Design review of a minibinder against a HIT family protein

The target is a histidine triad (HIT) family protein from Gammaproteobacteria.

Target sequence: MSAVDNCVFCKIVKGELPAVKLFEDADALAFMDVFPASVGHALVICRDHHANLLDMPDDGLAATAVVARRIAQAIMTALRPDGFQIRQFNGAAAGQTVFHYHVHIVPVHQGVGAPAHGRERSDPHVLEELAARIRAALA

Starting binder sequence: SLSRQLYALARFLLDPKSPDLRAYLHWVAPRVIRKMREREAAGEATRSERRALRRLERGYRAFQRRYPESGVTPLR

The predicted pose of the binder on its target:
């Protein structure tokens, strides 16, 4: 069994599992985190399977970063948080649990905080409504 | 087809090979079930889709018993 065969993000890229998608192109896919650390927490992944930052080819890394910026801009417009964090983990000791390169965009509201990870799965209705607002704000 | 997608999801519930897949299934399976129940209530589900939904519902209940949600960690 290869790492790709067991990778949840590869299954989402292949369409074998659904996701609440925000945007996709040939290099990257953006979708809502289902155990969000904050309202509007999104993920941007490279479509090709690479374990983390050190495995990423330059062009894939650059393409994923541009999509991440685009999603962050849409989140700022649609949800009007006070700011956002970009998080990306490399290695189990650093907190990585899915070994397929992905960037977290974590909106931050003053006075609320943004924990390292979410604690509860999201309500799908709420998540889908947030996603619709973010998609509508994409340029 | 929609029926094929529902049966595929039911198959993942029977053999969720990794902790990451198990975590994601706890979110996606009830969402798909809810959407399909809404489609059924609206009179829009085919007979094949209703059969697939019943299979998915049984699969999800068995999955929940075998893999309780309390042990789920976020994908990072």
């Amino acid at each position: 069994m290869s790492a790709v065969d067991n990778c949840v993000f590869c299954k989402i890229v292949k369409g074998e599992l659904p996701a609440v998608k925000l945007f996709e192109d040939a290099d990257a896919l953006a979708f809502m985190d289902v155990f969000p650390a904050s309202v509007g927490h999104a993920l941007v992944i490279c479509r090709d399977h690479h374990a983390n930052l050190l495995d990423m080819p330059d062009d894939g890394l650059a393409a994923t970063a541009v999509v991440a910026r685009r999603i962050a801009q849409a989140i700022m417009t649609a949800l009007r948080p006070d700011g956002f964090q970009i998080r990306q983990f490399n290695g189990a000791a650093a907190g990585q649990t899915v070994f397929h390169y992905h960037v977290h965009i974590v909106p931050v509201h003053q006075g609320v905080g943004a924990p390292a990870h979410g604690r509860e799965r999201s309500d799908p209705h709420v998540l889908e409504e947030l996603a619709a607002r973010i998609r509508a704000a994409l340029a | 087809s929609l029926s094929r997608q529902l049966y595929a999801l039911a198959r993942f519930l029977l053999d969720p090979k990794s902790p990451d897949l198990r975590a994601y299934l706890h979110w996606v399976a009830p969402r798909v079930i809810r959407k399909m129940r809404e489609r059924e209530a609206a009179g829009e589900a085919t007979r094949s889709e209703r059969r697939a939904l019943r299979r998915l519902e049984r699969g999800y209940r068995a999955f929940q018993r075998r893999y309780p949600e309390s042990g789920v960690t976020p994908l990072r």

All structures and outcomes here are computed predictions, untested by experiment.

The binder with W27Y is predicted to underperform the starting design, which is the initial baseline. In the binder's second helix, W27 lies against target V20, V34, P124 and L127 and hydrogen bonds to target S122. Tyrosine keeps V34 and reaches target R121 but gives up the rest, suggesting that its smaller ring cannot span this largely nonpolar patch as the indole does. W27 stays.

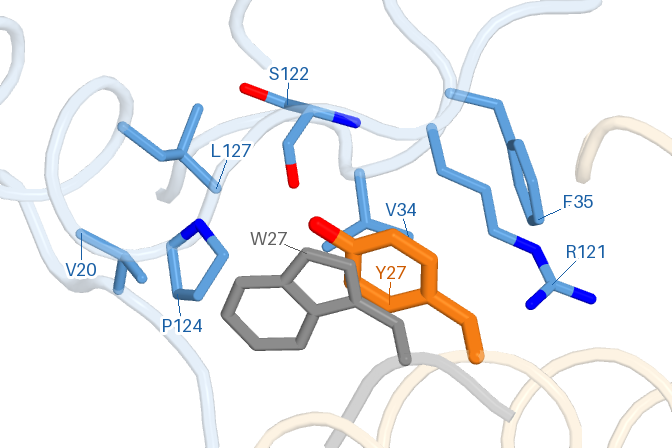
W27Y, with the old side chain in gray, the new one in orange, and target V20, V34, R121, S122, P124 and L127 among the residues in blue. Only one of the repeated predictions is pictured each time, with dashes for its possible hydrogen bonds; some don't hold up in repeat predictions, and the text doesn't count them.

With K17N, interaction with the target is expected to be unaffected. The lysine, in a binder loop, rests against target M1, whereas asparagine hydrogen bonds to target N6. These contacts near the target's N terminus appear to be of similar value, and the baseline keeps K17.

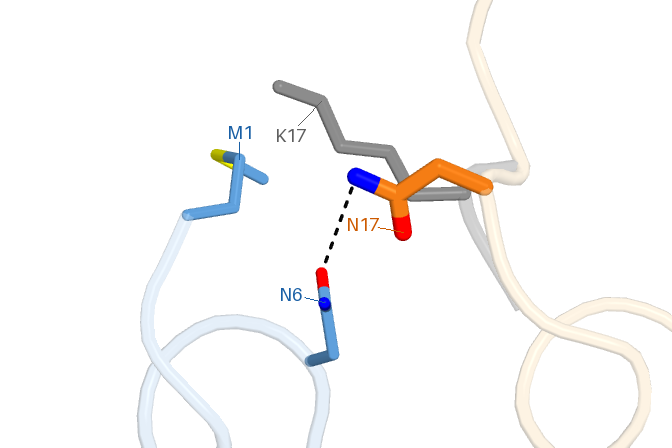
K17N beside target M1 and N6.

When R34E is introduced into the baseline, predicted binding improves. In the binder's second helix, R34 lies against target H125, hydrogen bonds to it and forms a salt bridge with target E128. Glutamate keeps a hydrogen bond to H125 but loses the bridge, and the backbone hydrogen bond from binder H26 to target R121 also goes. A carboxylate may be a better partner for the histidine, though the contacts alone do not explain the gain. R34E is carried forward.

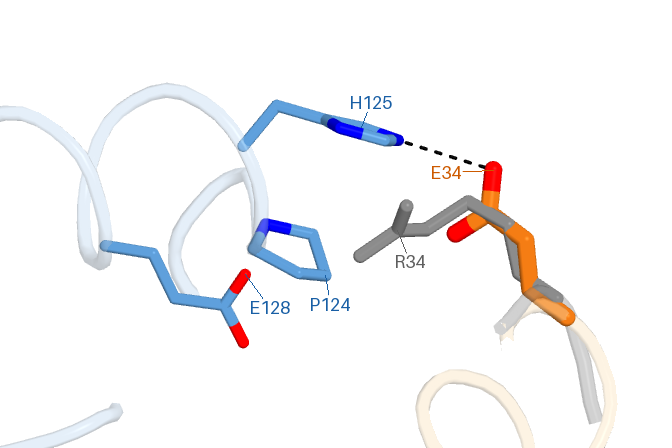
R34E with target P124, H125 and E128.

The mutant carrying L9V is predicted to outbind the new baseline. Leucine, in the binder's first helix, only grazes target L17, and valine brushes target E16 and L17 just as lightly. Elsewhere, binder Q5 meets target P18, binder H26 regains its bond to target R121, and binder K35 loses its salt bridge with target E128. The shorter side chain may help indirectly, by letting the helix settle against the target loop. L9V joins the baseline.

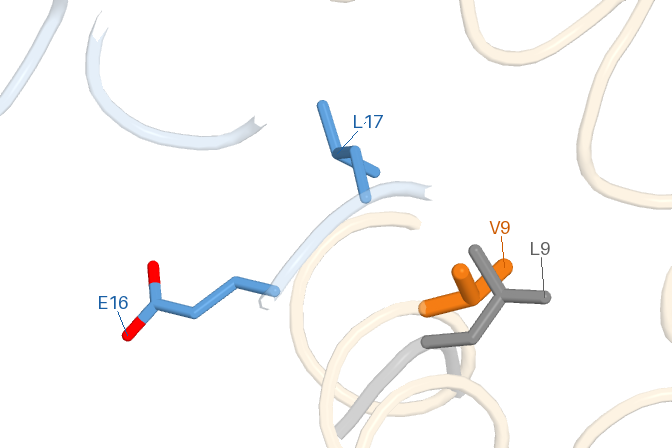
L9V near target E16 and L17.

With K35F, the modelled interaction is disfavoured. By now this lysine in the binder's second helix only skims target E128, and phenylalanine finds no lasting partner. The bond from binder H26 to target R121 disappears too, although R34E improved despite the same loss. A plausible cost is trading a positive charge near an acidic residue for an aromatic ring with no target surface to cover. K35 is retained.

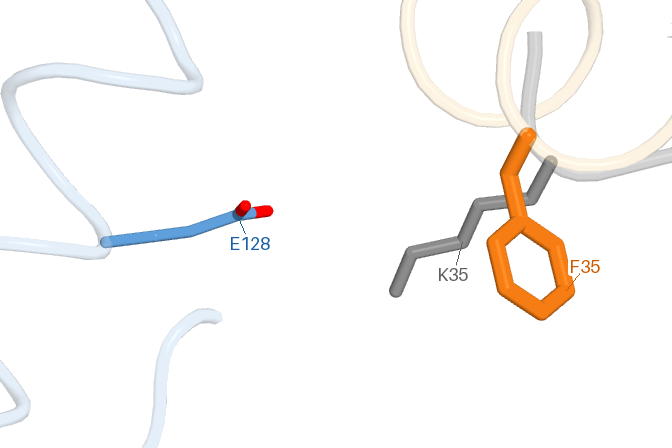
K35F near target E128.

When R4E is introduced, predicted binding holds steady. R4, in the binder's first helix, hydrogen bonds to the backbone of target K14, while glutamate makes no persistent contact. Since both losing the bond and reversing the charge are tolerated, this contact probably contributes little. The baseline keeps R4.

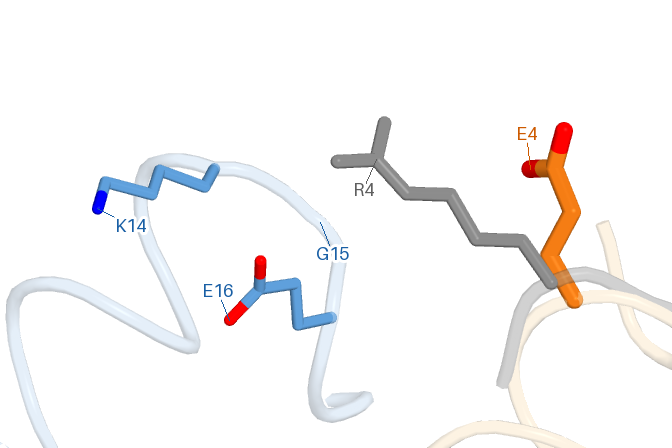
R4E alongside target K14, G15 and E16.

The binder with F12Y is expected to match the baseline. From the binder's first helix, F12 covers target K11, E16 and L17. Tyrosine stays against K11 and L17 and engages E16 through a hydrogen bond instead. The added hydroxyl brings no evident advantage, perhaps because that bond merely replaces bonds to water. The substitution is not kept.

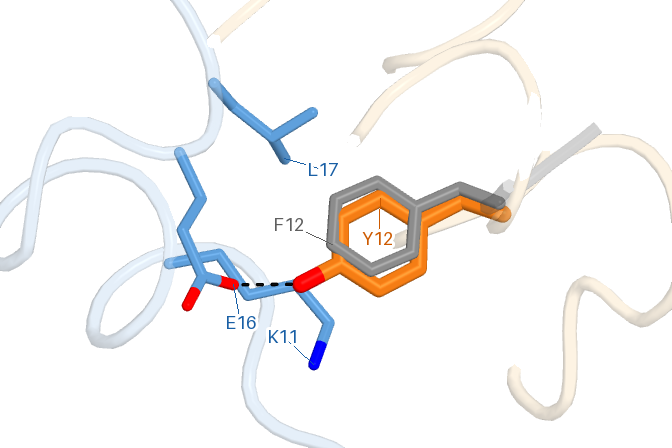
F12Y with target K11, E16 and L17.

With V28A, the computed interaction is strongly favoured over the baseline. Both valine and alanine, in the binder's second helix, touch target P18. With alanine, binder W27 also reaches P18 and binder Q5 reaches target L17, while W27 gives up part of its hydrogen bonding to target S122 and keeps the bond to the backbone. The likely explanation is that branched valine holds the target loop away, whereas a methyl group lets its neighbours close around the proline. V28A enters the baseline.

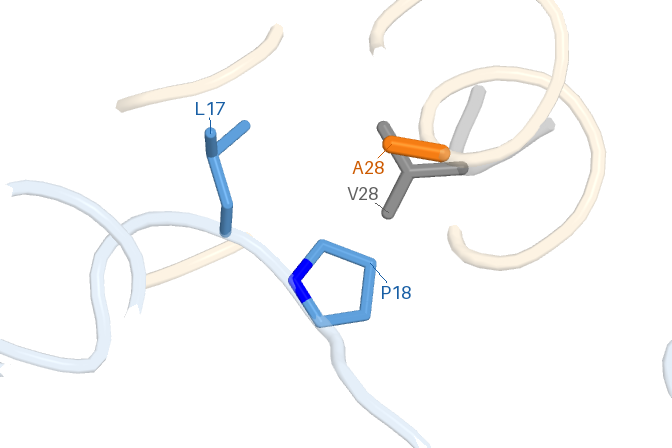
V28A next to target L17 and P18.

When E69V is made in this baseline, modelled binding is about the same. E69, in the binder's C-terminal loop, lies along target R121 and forms a salt bridge with it. Valine has no stable contact with the target, but binder Y60 now hydrogen bonds to R121, which may offset the loss. E69 remains.

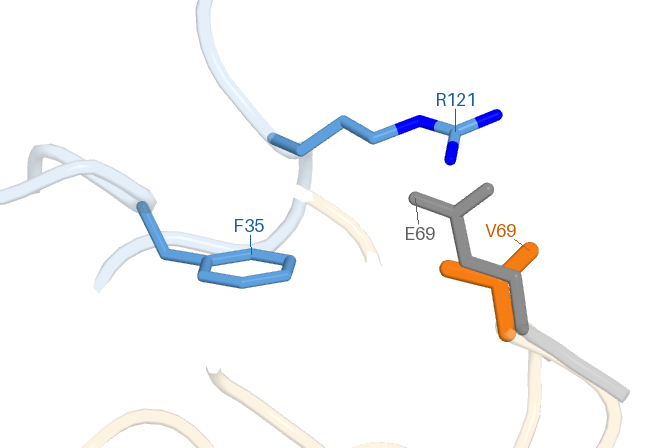
E69V with target F35 and R121.

The A23M mutant is predicted to bind on a par with the baseline. Alanine, in the binder's second helix, scarcely reaches target F35, while the longer methionine settles against the ring. Binder T73 also meets target T97, and binder L75 gains contact with target F9 and a backbone hydrogen bond to target H104. The contacts do not explain why this fuller interface fares no better. A23 stays.

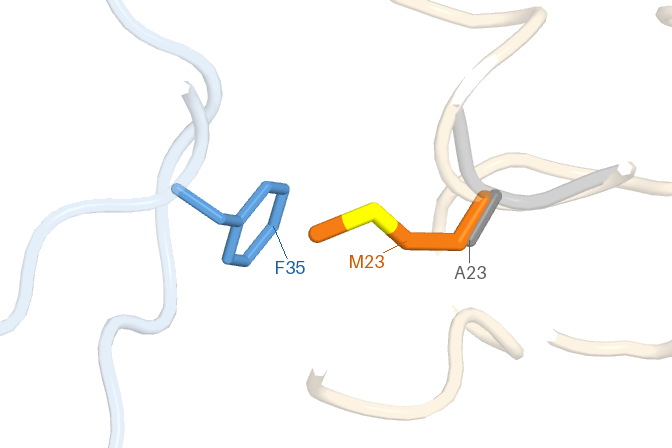
A23M beside target F35.

With L75T, the interaction is expected to change little. Leucine, near the binder's C terminus, rests on target V98, and threonine touches target F9 and H102 as well. Binder P74 gains contact with target F35 but loses its backbone hydrogen bond to target T97, and binder D20 parts from target V8. Gains and losses may cancel, and the site does not seem to require a large hydrophobic side chain. L75 is retained.

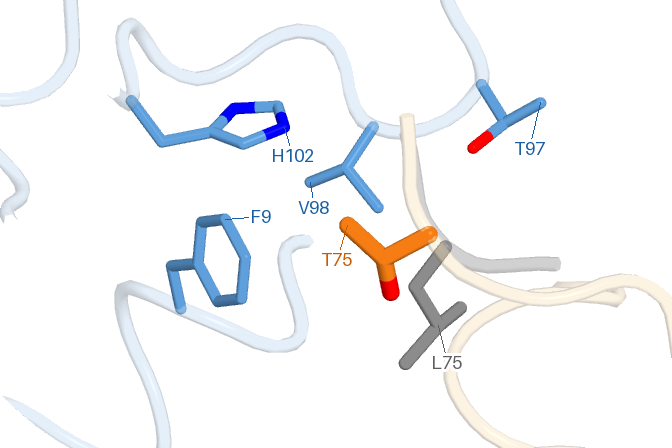
L75T among target F9, T97, V98 and H102.

When F12M is introduced, computed binding holds level. Methionine covers the same target residues as the binder's phenylalanine, K11, E16 and L17, although the salt bridge between binder R11 and target E16 is lost. Together with F12Y, this suggests that a sizeable, mostly nonpolar side chain is enough here, aromatic or not. The baseline keeps F12.

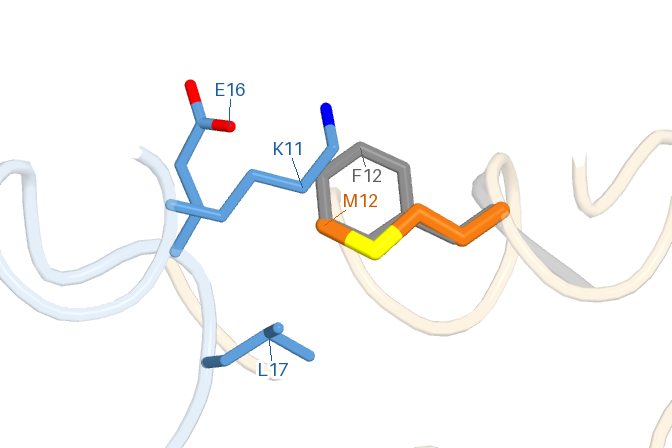
F12M with target K11, E16 and L17.

The binder with E69L is predicted to match the baseline. Leucine gives up the glutamate's salt bridge with target R121 and leans on target F35, a suitably nonpolar partner. As with E69V, binder Y60 picks up a hydrogen bond to R121. Both mutants imply that the bridge is dispensable, at least when Y60 can step in. E69L is not carried forward.

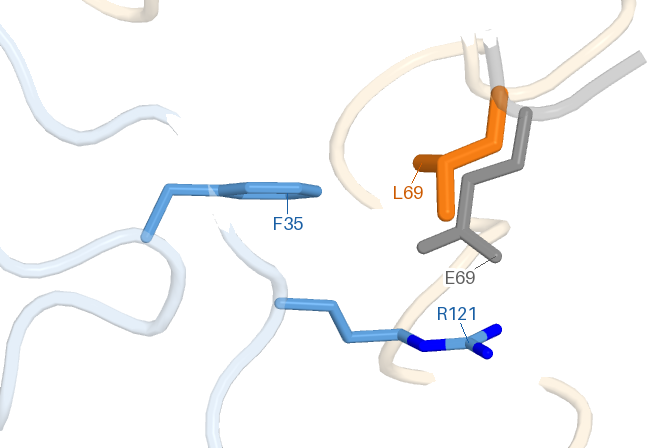
E69L with target F35 and R121.

With L75F, the modelled interaction is essentially unaffected. Phenylalanine keeps the leucine's contact with target V98, adds target F35 and makes a backbone hydrogen bond to target H104. Meanwhile binder D20, V72 and P74 lose touch with target V8, F35 and H117, respectively. As with threonine, the loop seems to adapt by exchanging some contacts for others. L75 stays.

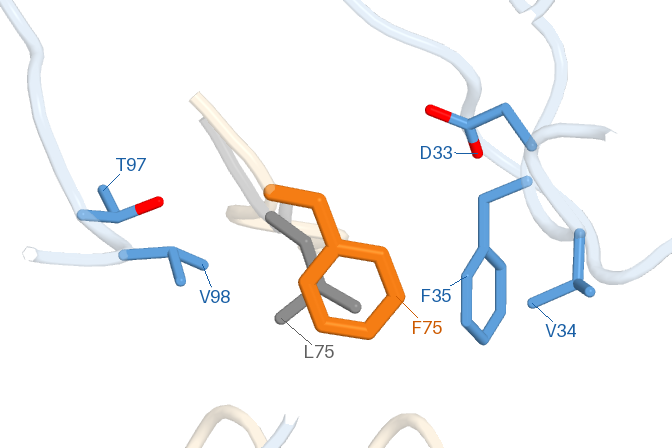
L75F among target D33, V34, F35, T97 and V98.

When A8R is introduced, predicted binding stays about level. Alanine, in the binder's first helix, sits against target E16, and arginine adds a salt bridge to that contact. Binder R4 also pairs with E16, but binder R11 loses its own bridge to it, and binder W27 and V72 part from target R121 and F35, respectively. The arginines may simply be competing for the same carboxylate. A8 is retained.

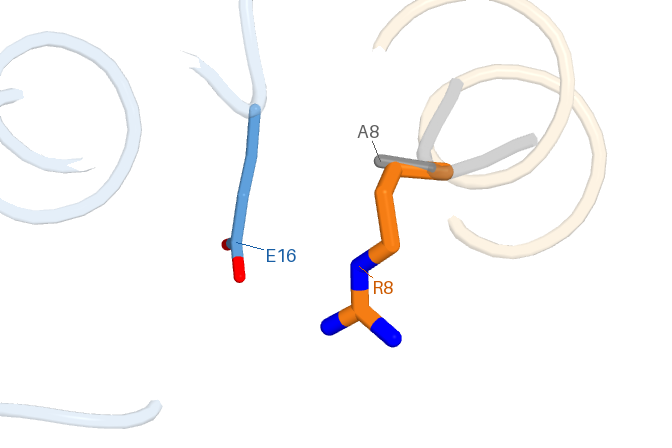
A8R beside target E16.

The mutant carrying R76N is expected to bind about as well as the baseline. R76, the binder's last residue, lies against target F89 and H117 while its backbone hydrogen bonds to target T97 and V98. Asparagine loses H117 but preserves the F89 contact and those bonds, so the main chain probably does much of the work here. R76 remains.

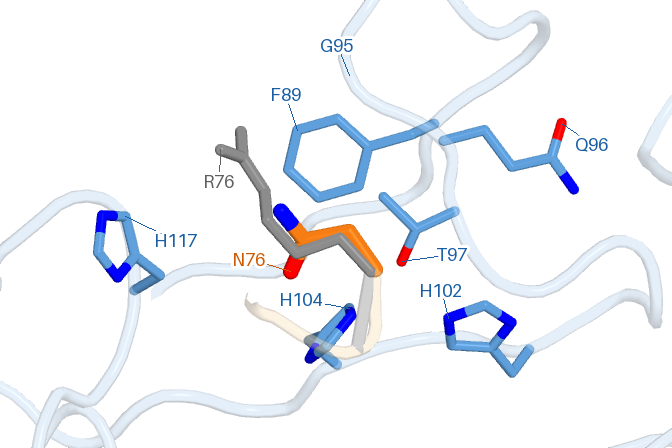
R76N with target F89, G95, Q96, T97, H102, H104 and H117.

The best design overall is L9V+V28A+R34E. It is predicted to bind far better than the starting design, and its interface is modelled with confidence.

Final binder sequence: SLSRQLYAVARFLLDPKSPDLRAYLHWAAPRVIEKMREREAAGEATRSERRALRRLERGYRAFQRRYPESGVTPLR

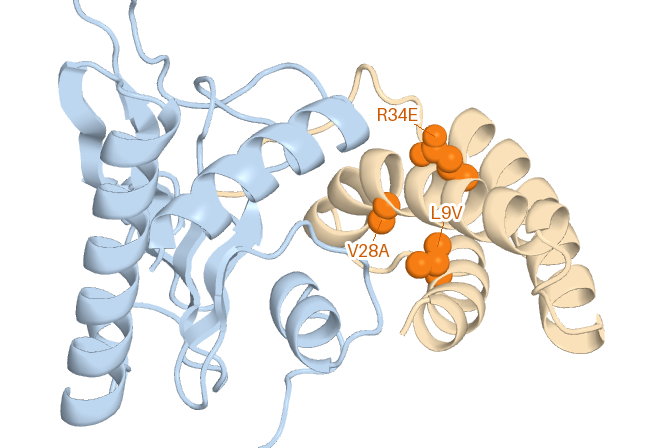
The final complex, with the target in pale blue, the binder in pale orange and the side chains of L9V+V28A+R34E as orange spheres.

The predictions favour a binder whose second helix carries large aromatic side chains beside a very small one. Binder position 27 does better with tryptophan, which spans target P18, A19, V20, V34, R121, P124 and L127, and position 28 does far better with alanine than valine against target P18. Binder Y24 covers target V8, I12, L17 and V34, and binder R31 pairs with target E128, though neither is tested by substitution. Further along the binder helix, glutamate is preferred to arginine at position 34, facing target H125.

In the binder's first helix, the predictions prefer valine to leucine at position 9 and accept phenylalanine, tyrosine or methionine at position 12, over target K11, E16 and L17. The binder's C-terminal loop meets target T97 and V98 through backbone hydrogen bonds and tolerates varied side chains at positions 69, 75 and 76. Extra polar bonds to target E16 and extra nonpolar contact with target F35 bring no clear predicted gain. The choices to avoid in the binder are the smaller tyrosine ring at position 27, the bulk of valine at position 28, and phenylalanine in place of the lysine at position 35, near target E128.